Substitutions in an antibody Fv against a MerR-type protein from Aureispira

The starting design is an antibody Fv modelled against an HTH MerR-type domain-containing protein from Aureispira. Its loops sit across a lysine-rich helical surface and a short target loop. All structures and binding effects here are calculated, and only experiments could confirm them.

Target sequence: MSTLHQLAIGLSVSEKTLHAWNKSFKLTPTLNVEGHLVYTPSEKDLLLQIHHLIKERGFTIAGAKKELKKGPLDEKKKETIQKWREIQQFLVQLKDSID

Starting design: VH: QVQLVQSGAEVKKPGSSVKVSCKASGGDSDTIDVSWVRQAPGQGLEWMGGIDTEDDDINYAQKFQGRVTITADESSAYMELSSLRSEDTAVYYCATPDPDSDLFNMAYWGQGTLVTVSS VL: DIQMTQSPSTLSASVGDRVTITCRASQNIDDSLAWYQQKPGKAPNLLIYKASNLQTGVPSRFSGSGSGTEFTLTISSLQPDDLATYYCQQQYHGLTFGQGTKVEVK

In silico complex, binder last:
């Protein structure tokens, strides 16, 4: 599970942005024993899709919600999201080695 | 309660650049999201681009890609348009959404800045 | 690249008339549409957001309807203060305005 802080760094967005996305997309990260918000793997996958739609494709939050309800992305979008997952996992591992 | 105040009118020659500023006041936030919209005389509204100052994320309308640069600092946003032509003569507006909304409603507008491009 | 087409471009109406302005999107934008009013020499004012929600302080004679690709702004009884140009704007992918509808008095 990844913390909100780690994902903000990995996605190059503010923590305020992730809190806004939690509210808008109905994500409910939970507190760990240290009091940090953590996301499940499925919530991380959704955040990567949200990031792609909003930051790379130029959708508004309203448009991104609609696009997510259309079901599976095409093969080019799936490849891009998979590349982002690989990059995000690398950045999280790097961040943990520094801390 | 947010007020947006823009810089004054400009007269420019073709081929030059103009930089218009937009200063926010009256809110309690130290960052603002800003969109830029222009209106040529007797014409409609045209979105040029916008900035999310929290993430420094900038989006440009395709028509202006390569000629427009949007920047921001703590309480101000700036729009620079280069390689000016007579067709760029317009009133340029900044606008910002209601900070309590995740919608891109342009709830607060600046007073507009007239840019005249003439030889 | 979502195109917004308004109709009519200009209309003439008398005080008290019901006025209807339409806006067509080139693709489905769900309810991600706003309406703005602009009086001569002034910045635009937001009237309607999310297709049908009235902005605070806007008179109740204004209403919006539609979803998908077809949208309507209605003024139930035109007042002198309503003489303006009206713009729709999609807020689904990028931000795109319609070309405007100018409302004039007969």
């Amino acid at each position: 599970m990844s913390t909100l802080h780690q994902l903000a760094i990995g996605l190059s967005v503010s923590e305020k942005t992730l809190h806004a996305w939690n509210k808008s997309f109905k994500l409910t990260p939970t507190l760990n024993v240290e009091g940090h918000l953590v996301y499940t793997p499925s919530e991380k996958d959704l955040l990567l899709q949200i990031h792609h739609l909003i930051k790379e494709r130029g959708f508004t939050i309203a448009g991104a919600k609609k696009e997510l309800k259309k079901g599976p992305l095409d093969e080019k979008k799936k490849e891009t999201i998979q590349k982002w997952r690989e990059i995000q996992q690398f950045l999280v591992q790097l961040k943990d080695s520094i801390d | 309660q947010v007020q947006l105040v823009q810089s004054g009118a400009e007269v420019k020659k073709p081929g030059s650049s103009v930089k218009v500023s937009c200063k926010a006041s009256g809110g309690d936030s130290d960052t603002i999201d800003v969109s830029w919209v222009r209106q040529a005389p007797g014409q409609g509204l045209e979105w040029m681009g916008g900035i999310d100052t929290e993430d420094d994320d900038i989006n440009y309308a395709q028509k202006f890609q390569g000629r427009v640069t949007i920047t921001a600092d703590e309480s101000s946003a700036y729009m620079e348009l280069s390689s000016l032509r007579s067709e760029d003569t317009a009133v340029y507006y900044c606008a910002t959404p209601d900070p309590d909304s995740d919608l891109f409603n342009m709830a607060y507008w600046g007073q507009g800045t007239l840019v005249t491009v003439s030889s | 690249d979502i195109q917004m087409t308004q109709s009519p471009s200009t209309l003439s109406a008398s005080v008290g008339d019901r006025v209807t302005i339409t806006c067509r999107a080139s693709q489905n934008i769900d309810d991600s549409l706003a309406w703005y009013q602009q009086k001569p020499g002034k910045a635009p004012n937001l009237l309607i957001y999310k297709a049908s929600n009235l902005q605070t302080g806007v008179p109740s004679r204004f209403s919006g309807s539609g979803s998908g690709t077809e949208f309507t702004l209605t003024i139930s009884s035109l007042q002198p203060d309503d003489l303006a140009t009206y713009y729709c704007q999609q807020q689904y992918h990028g931000l795109t305005f319609g070309q405007g509808t100018k409302v004039e008095v007969k």

Residues are numbered sequentially along each chain, not by an antibody scheme. Heavy-chain CDR-H2 presents acidic side chains to target S14, T17 and K55, while CDR-H3 reaches S24, T60 and K65. Light-chain CDR-L3 lies along target R57 to T60, bonding to the backbone, and CDR-L1 meets K66. Each round alters the reference, meaning the best design so far.

The first round evaluates light-chain Y92→F/H93→R in CDR-L3. Y92 rests against target F59, G63 and K66 and hydrogen-bonds to T60 and E67, while H93 bonds to the R57 backbone and lies against G58 and F59. This binder is predicted to bind more weakly than the reference. It has no reliable pose from which to read contacts. Phenylalanine lacks the hydroxyl that could bond to E67, a possible cause, though either substitution may be responsible.

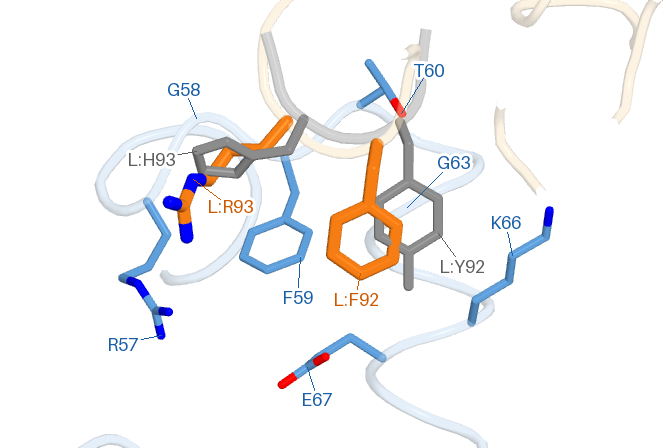
Light-chain Y92→F/H93→R beside target R57 to T60, K66 and E67, with old side chains gray, new ones orange and target residues blue. In every panel, a dashed line is a polar contact in that particular model; the text follows the consensus of the predictions, so the two can differ.

Next comes heavy-chain E54→N with light-chain Q91→H. E54, in CDR-H2, hydrogen-bonds to target S14 and touches K16, and the backbone of Q91 bonds to T60. Predicted affinity worsens, and the model cannot place the variant with confidence. Removing an acid near a lysine may hurt, as may putting a ring into CDR-L3.

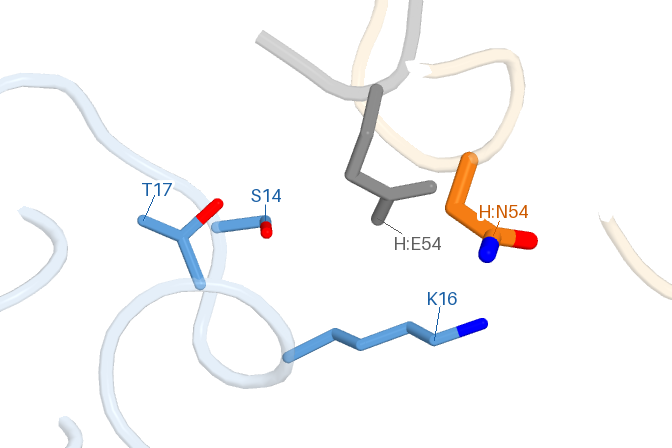
Heavy-chain E54→N with target S14, K16 and T17.

Light-chain S32→G/Y92→S alters a CDR-L1 serine that grazes target A62 and the tyrosine spanning F59 to E67. Set against the reference, this variant is expected to be a weaker binder. Its placement is uncertain. Both side chains shrink, and losing the broad aromatic surface seems the likelier cost.

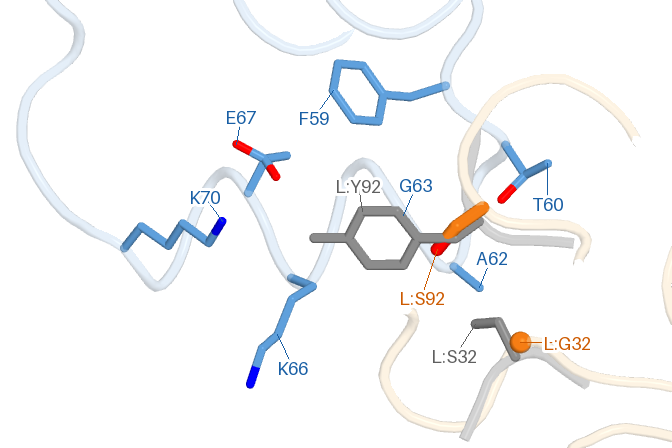
Light-chain S32→G/Y92→S, laid onto the earlier pose, with target F59, A62, G63, K66 and E67.

The following round pairs heavy-chain D55→Y with light-chain S32→Y. D55 touches target V13, hydrogen-bonds to S14 and T17 and forms a salt bridge with K55, while S32 only skims A62. Neither variant nor reference is clearly the better predicted binder, so the reference stays. Y55 bonds to S14 and T17 through its backbone and leans on K16 and A20, and Y32 covers A62. Light-chain D30 gains a salt bridge to K66, but heavy-chain D52 and position 55 lose theirs to K55. Added packing may roughly offset lost polar contacts.

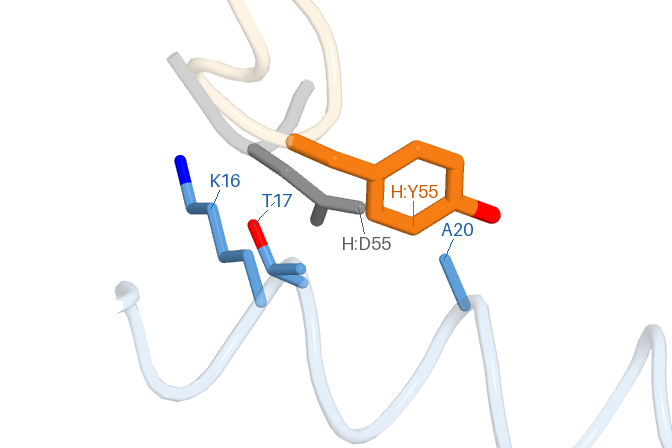
Heavy-chain D55→Y with target K16, T17 and A20, the old binder laid onto the new pose.

Light-chain D30→T replaces a CDR-L1 aspartate lying against target K66. This binder is computed to bind more weakly than the reference and has no dependable pose. With a single substitution, the loss belongs to position 30. A negative charge near K66 probably helps even without a steady salt bridge.

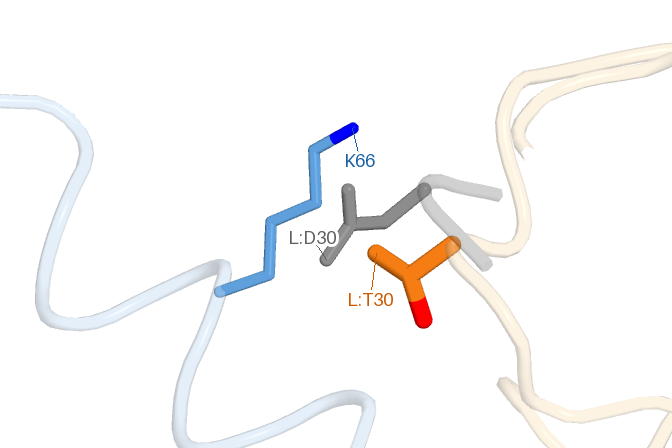
Light-chain D30→T beside target K66.

Light-chain H93→R/G94→L concerns the histidine along target R57 to F59 and a glycine whose backbone bonds to that of G58. Predicted affinity improves, and the variant becomes the reference. R93 keeps the R57 backbone bond and the F59 contact, despite bringing like charges together. L94 keeps its backbone bond and adds packing against G58, whose lack of a side chain leaves room for a nonpolar neighbor. That packing plausibly helps, although the two changes are not separated. Arginine's acceptance here also makes Y92→F the likelier problem in the first round.

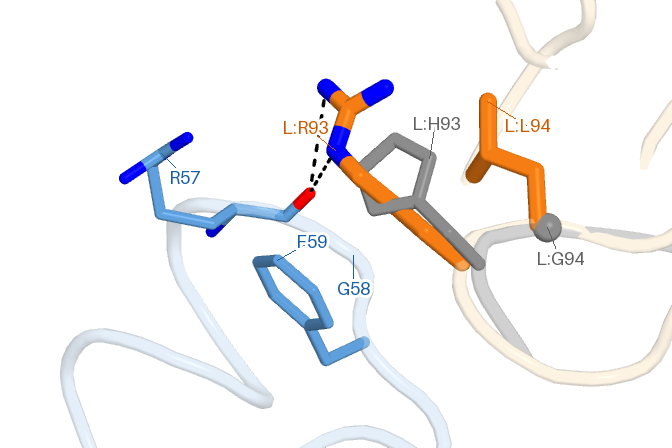
Light-chain H93→R/G94→L along target R57, G58 and F59.

Heavy-chain D52→P comes with light-chain Y92→G. D52 forms a salt bridge with target K55, and Y92 contacts F59, T60, G63, K66 and E67. Against the reference, the variant is predicted to be a far weaker binder, and no trustworthy pose emerges. Glycine removes the whole tyrosine side chain, while proline removes a charge and constrains the CDR-H2 backbone. Either could disrupt the fit.

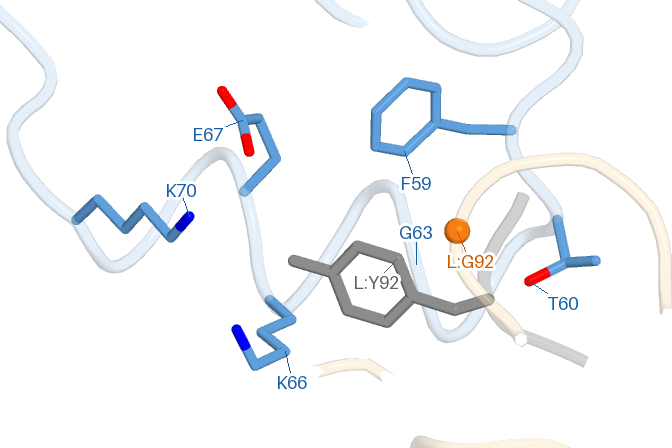
Light-chain Y92→G with target F59, T60, G63, K66, E67 and K70.

Heavy-chain S29→R/D102→L changes a CDR-H1 serine that brushes target K16 and a CDR-H3 aspartate that rests against I61 in the current model. Of the two designs, the reference is the better predicted binder. R29 finds no lasting contact, and L102 only grazes K23. Both changes make the binder more positive, which probably suits this lysine-rich surface poorly.

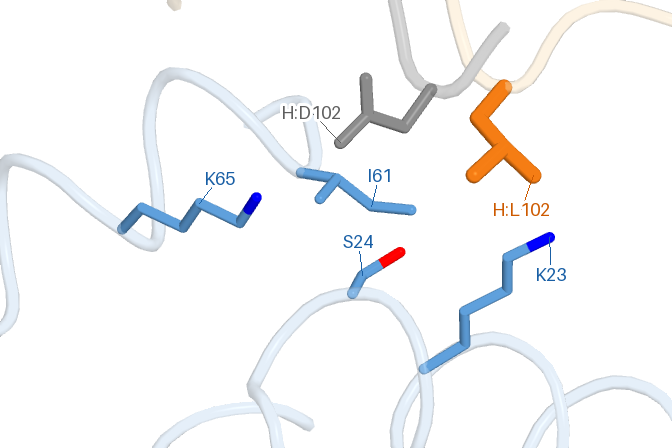
Heavy-chain D102→L among target K23, S24, I61 and K65.

Heavy-chain F104→L replaces a CDR-H3 ring that sits against target T60. This binder is predicted to bind more strongly than the reference and takes its place. L104 makes only light contact with T60, so the contacts do not explain the gain. A smaller nonpolar side chain may simply fit more comfortably.

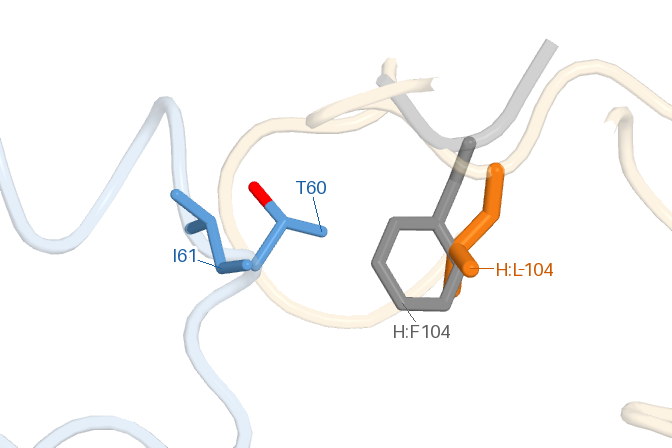
Heavy-chain F104→L near target T60 and I61.

The next pair is heavy-chain E54→I/D102→Y. E54 contacts target S14 and K16, and D102 now bonds to S24, touches I61 and forms a salt bridge with K65. Computed affinity worsens sharply, and the pose is unresolved. Trading acids for bulky uncharged residues probably sacrifices attraction to the lysines, though neither position is tested alone.

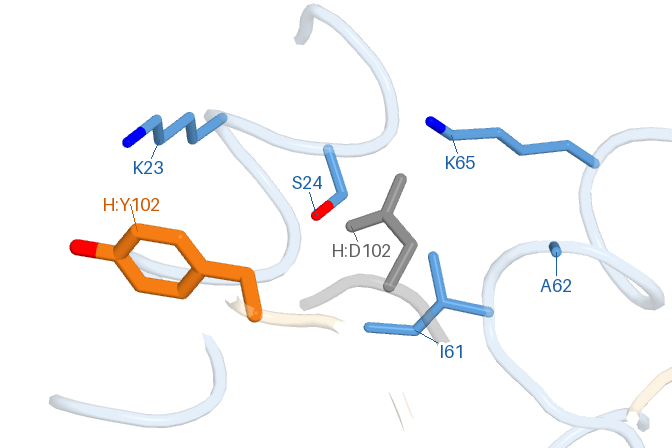
Heavy-chain D102→Y, laid onto the earlier pose, with target K23, S24, I61, A62 and K65.

Heavy-chain D57→R accompanies light-chain L94→Q. D57, in CDR-H2, forms a salt bridge with target K55, and L94 covers G58. Set against the reference, this variant is expected to be a much weaker binder. R57 of the heavy chain puts positive charge beside K55, and Q94 keeps the backbone bond but loses the packing. Both repulsion and lost nonpolar contact could contribute.

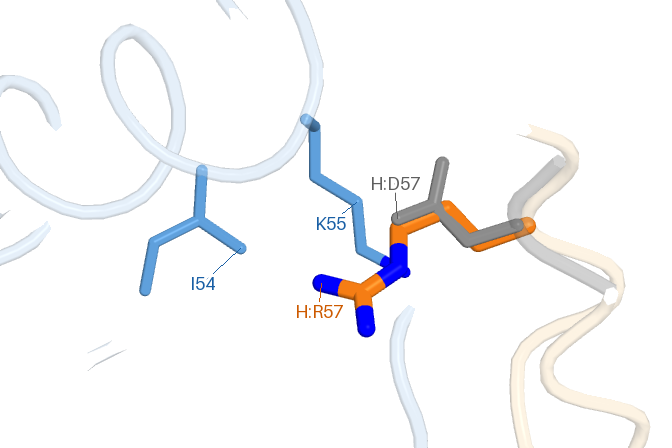
Heavy-chain D57→R beside target I54 and K55.

Light-chain L94→S changes only the leucine that bonds to and covers target G58. The better predicted binder is the reference, by a wide margin. S94 retains the backbone bond without the packing, and heavy-chain E54 loses hold of S14. A new salt bridge from light-chain D31 to K66 does not compensate. This isolates the value of leucine over serine and suggests that the backbone bond alone is insufficient.

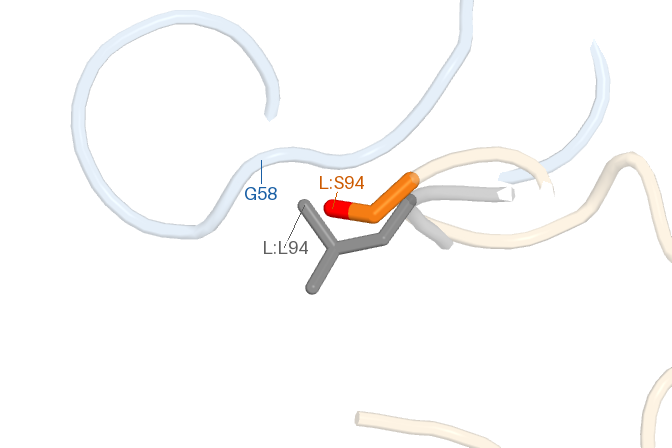
Light-chain L94→S beside target G58.

Heavy-chain L103→F joins light-chain D30→E. L103, in CDR-H3, skims target A62, and D30 lies against K66. This binder is modelled to bind more weakly than the reference. F103 presses against A62 and E30 still meets K66, so the contacts offer no clear cause. The ring may be too large, or the longer acid less well placed.

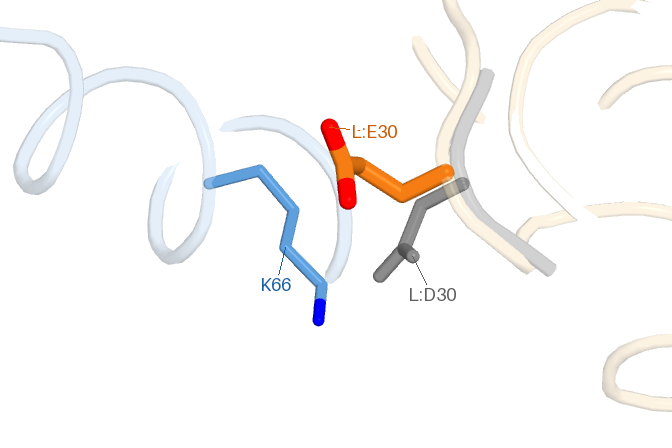
Light-chain D30→E beside target K66.

Light-chain R93→I/L94→W alters the arginine that bonds to the target R57 backbone and touches F59, along with the leucine over G58. Predicted affinity worsens greatly. I93 lies against G58 and F59 but loses the hydrogen bond, while W94 keeps its bond and packing with G58. The pose shifts, with CDR-L1 gaining bonds to K66 and heavy-chain E54 leaving S14 and K16. The missing bond or tryptophan's bulk may be what displaces the binder.

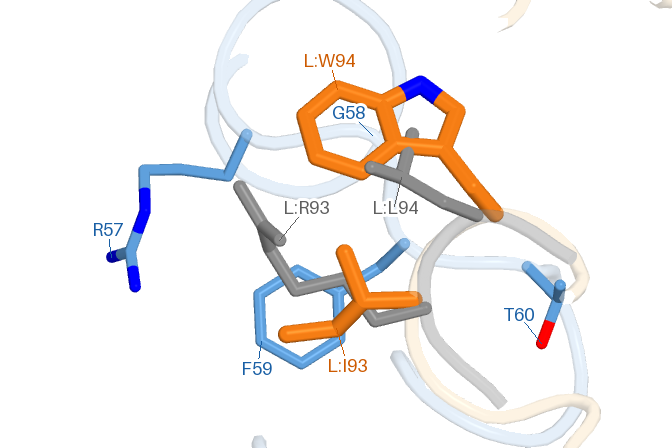
Light-chain R93→I/L94→W along target R57 to T60.

Heavy-chain L104→N comes with light-chain R93→W. L104 lightly touches target T60, and R93 contacts R57 and F59. Compared with the reference, the variant is predicted to be a far weaker binder. N104 sits against T60, W93 keeps the R57 backbone bond and covers G58 and F59, and heavy-chain D102 loses I61. These contacts hardly explain so large a drop. Burying a polar amide or accommodating a large ring may be costly.

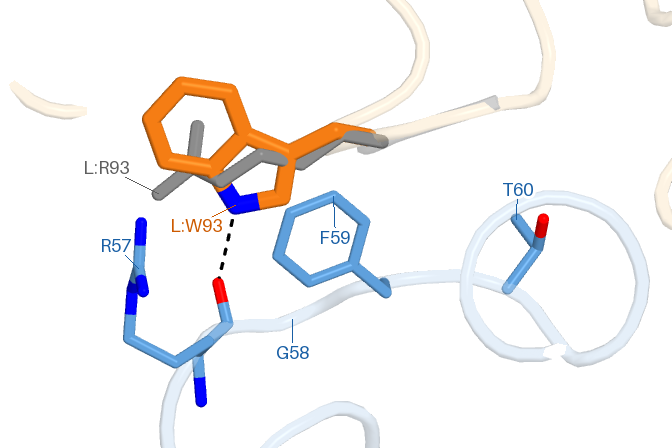
Light-chain R93→W along target R57 to T60.

Heavy-chain D57→N is combined with light-chain S32→L. D57 pairs with target K55, and S32 grazes A62. Of the two designs, the variant is the better predicted binder, and it becomes the reference. N57 gives up the salt bridge and only brushes I54 and K55. L32 nestles against A62 and K66, and light-chain D31 gains a salt bridge to K66, although light-chain K50 also nears that like charge. Leucine may suit the alanine and the lysine's hydrocarbon stem, but the gain belongs to the pair.

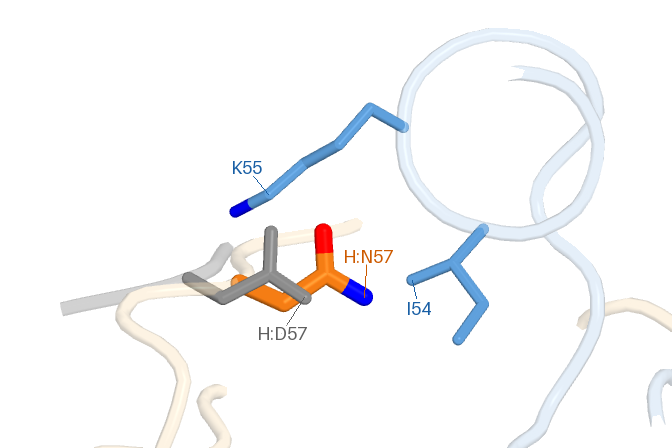
Heavy-chain D57→N with target I54 and K55, the old binder laid onto the new pose.

Heavy-chain D52→N/M106→F changes residues in CDR-H2 and CDR-H3 that have no steady target contact in the current reference. This binder is predicted to bind more strongly and is carried forward. Neither new residue holds the target either. However, heavy-chain E54 and D56 gain salt bridges to K23 and K16 respectively, and light-chain Y92 gains packing against E67. The effect is probably indirect, perhaps through loop shape.

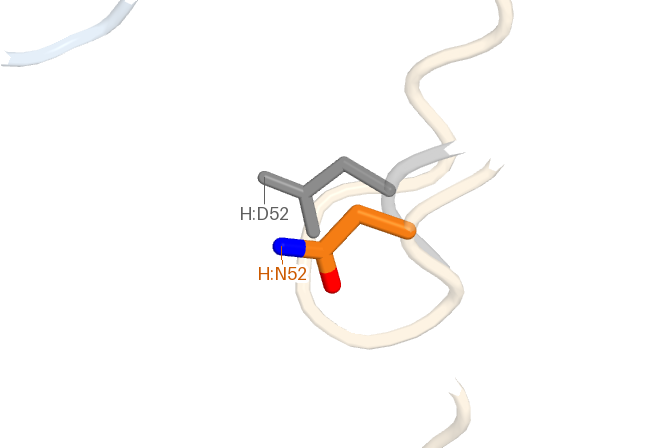
Heavy-chain D52→N, with no target residue close enough to draw.

That variant is the best overall, with a confidently modelled interface and far better predicted binding than the start. It carries heavy-chain D52→N/D57→N/F104→L/M106→F and light-chain S32→L/H93→R/G94→L.

Final design: VH: QVQLVQSGAEVKKPGSSVKVSCKASGGDSDTIDVSWVRQAPGQGLEWMGGINTEDDNINYAQKFQGRVTITADESSAYMELSSLRSEDTAVYYCATPDPDSDLLNFAYWGQGTLVTVSS VL: DIQMTQSPSTLSASVGDRVTITCRASQNIDDLLAWYQQKPGKAPNLLIYKASNLQTGVPSRFSGSGSGTEFTLTISSLQPDDLATYYCQQQYRLLTFGQGTKVEVK

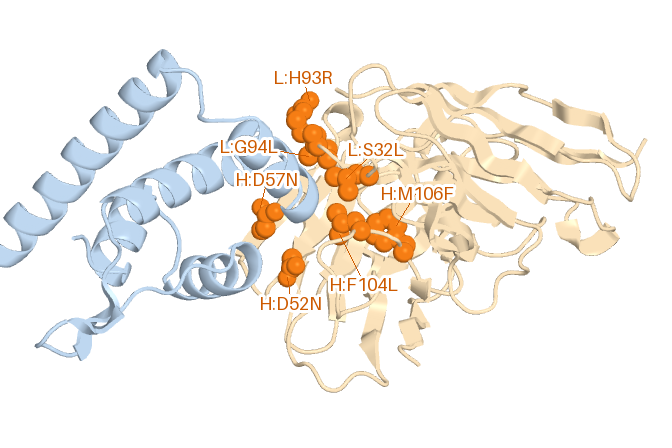
The final complex, with the target pale blue, the binder pale orange and side chains that differ from the start as orange spheres.

The predictions favor a binder that follows target R57 to T60 with CDR-L3, using the backbones of light-chain positions 91, 92 and 94 for hydrogen bonds. They favor tyrosine at light-chain 92, reaching from F59 to E67 and K70, and accept arginine at 93, though neither is tested alone. Medium-sized nonpolar side chains suit the nearby surface. Leucine is best supported at light-chain 94 over G58 and heavy-chain 104 by T60, with more tentative support at light-chain 32 against A62 and K66.

Around that center, the predictions favor acids facing the target's lysines: light-chain D30 and D31 at K66, and heavy-chain E54 at K23, D56 at K16 and D102 at K65. Not every acid is needed, since the best design has asparagine at heavy-chain 52 and 57. The clearest things to avoid are threonine in place of light-chain D30 and a small polar residue at light-chain 94. Paired substitutions also argue against replacing light-chain Y92, putting tryptophan at light-chain 93 or 94, and placing positive charge opposite target K55.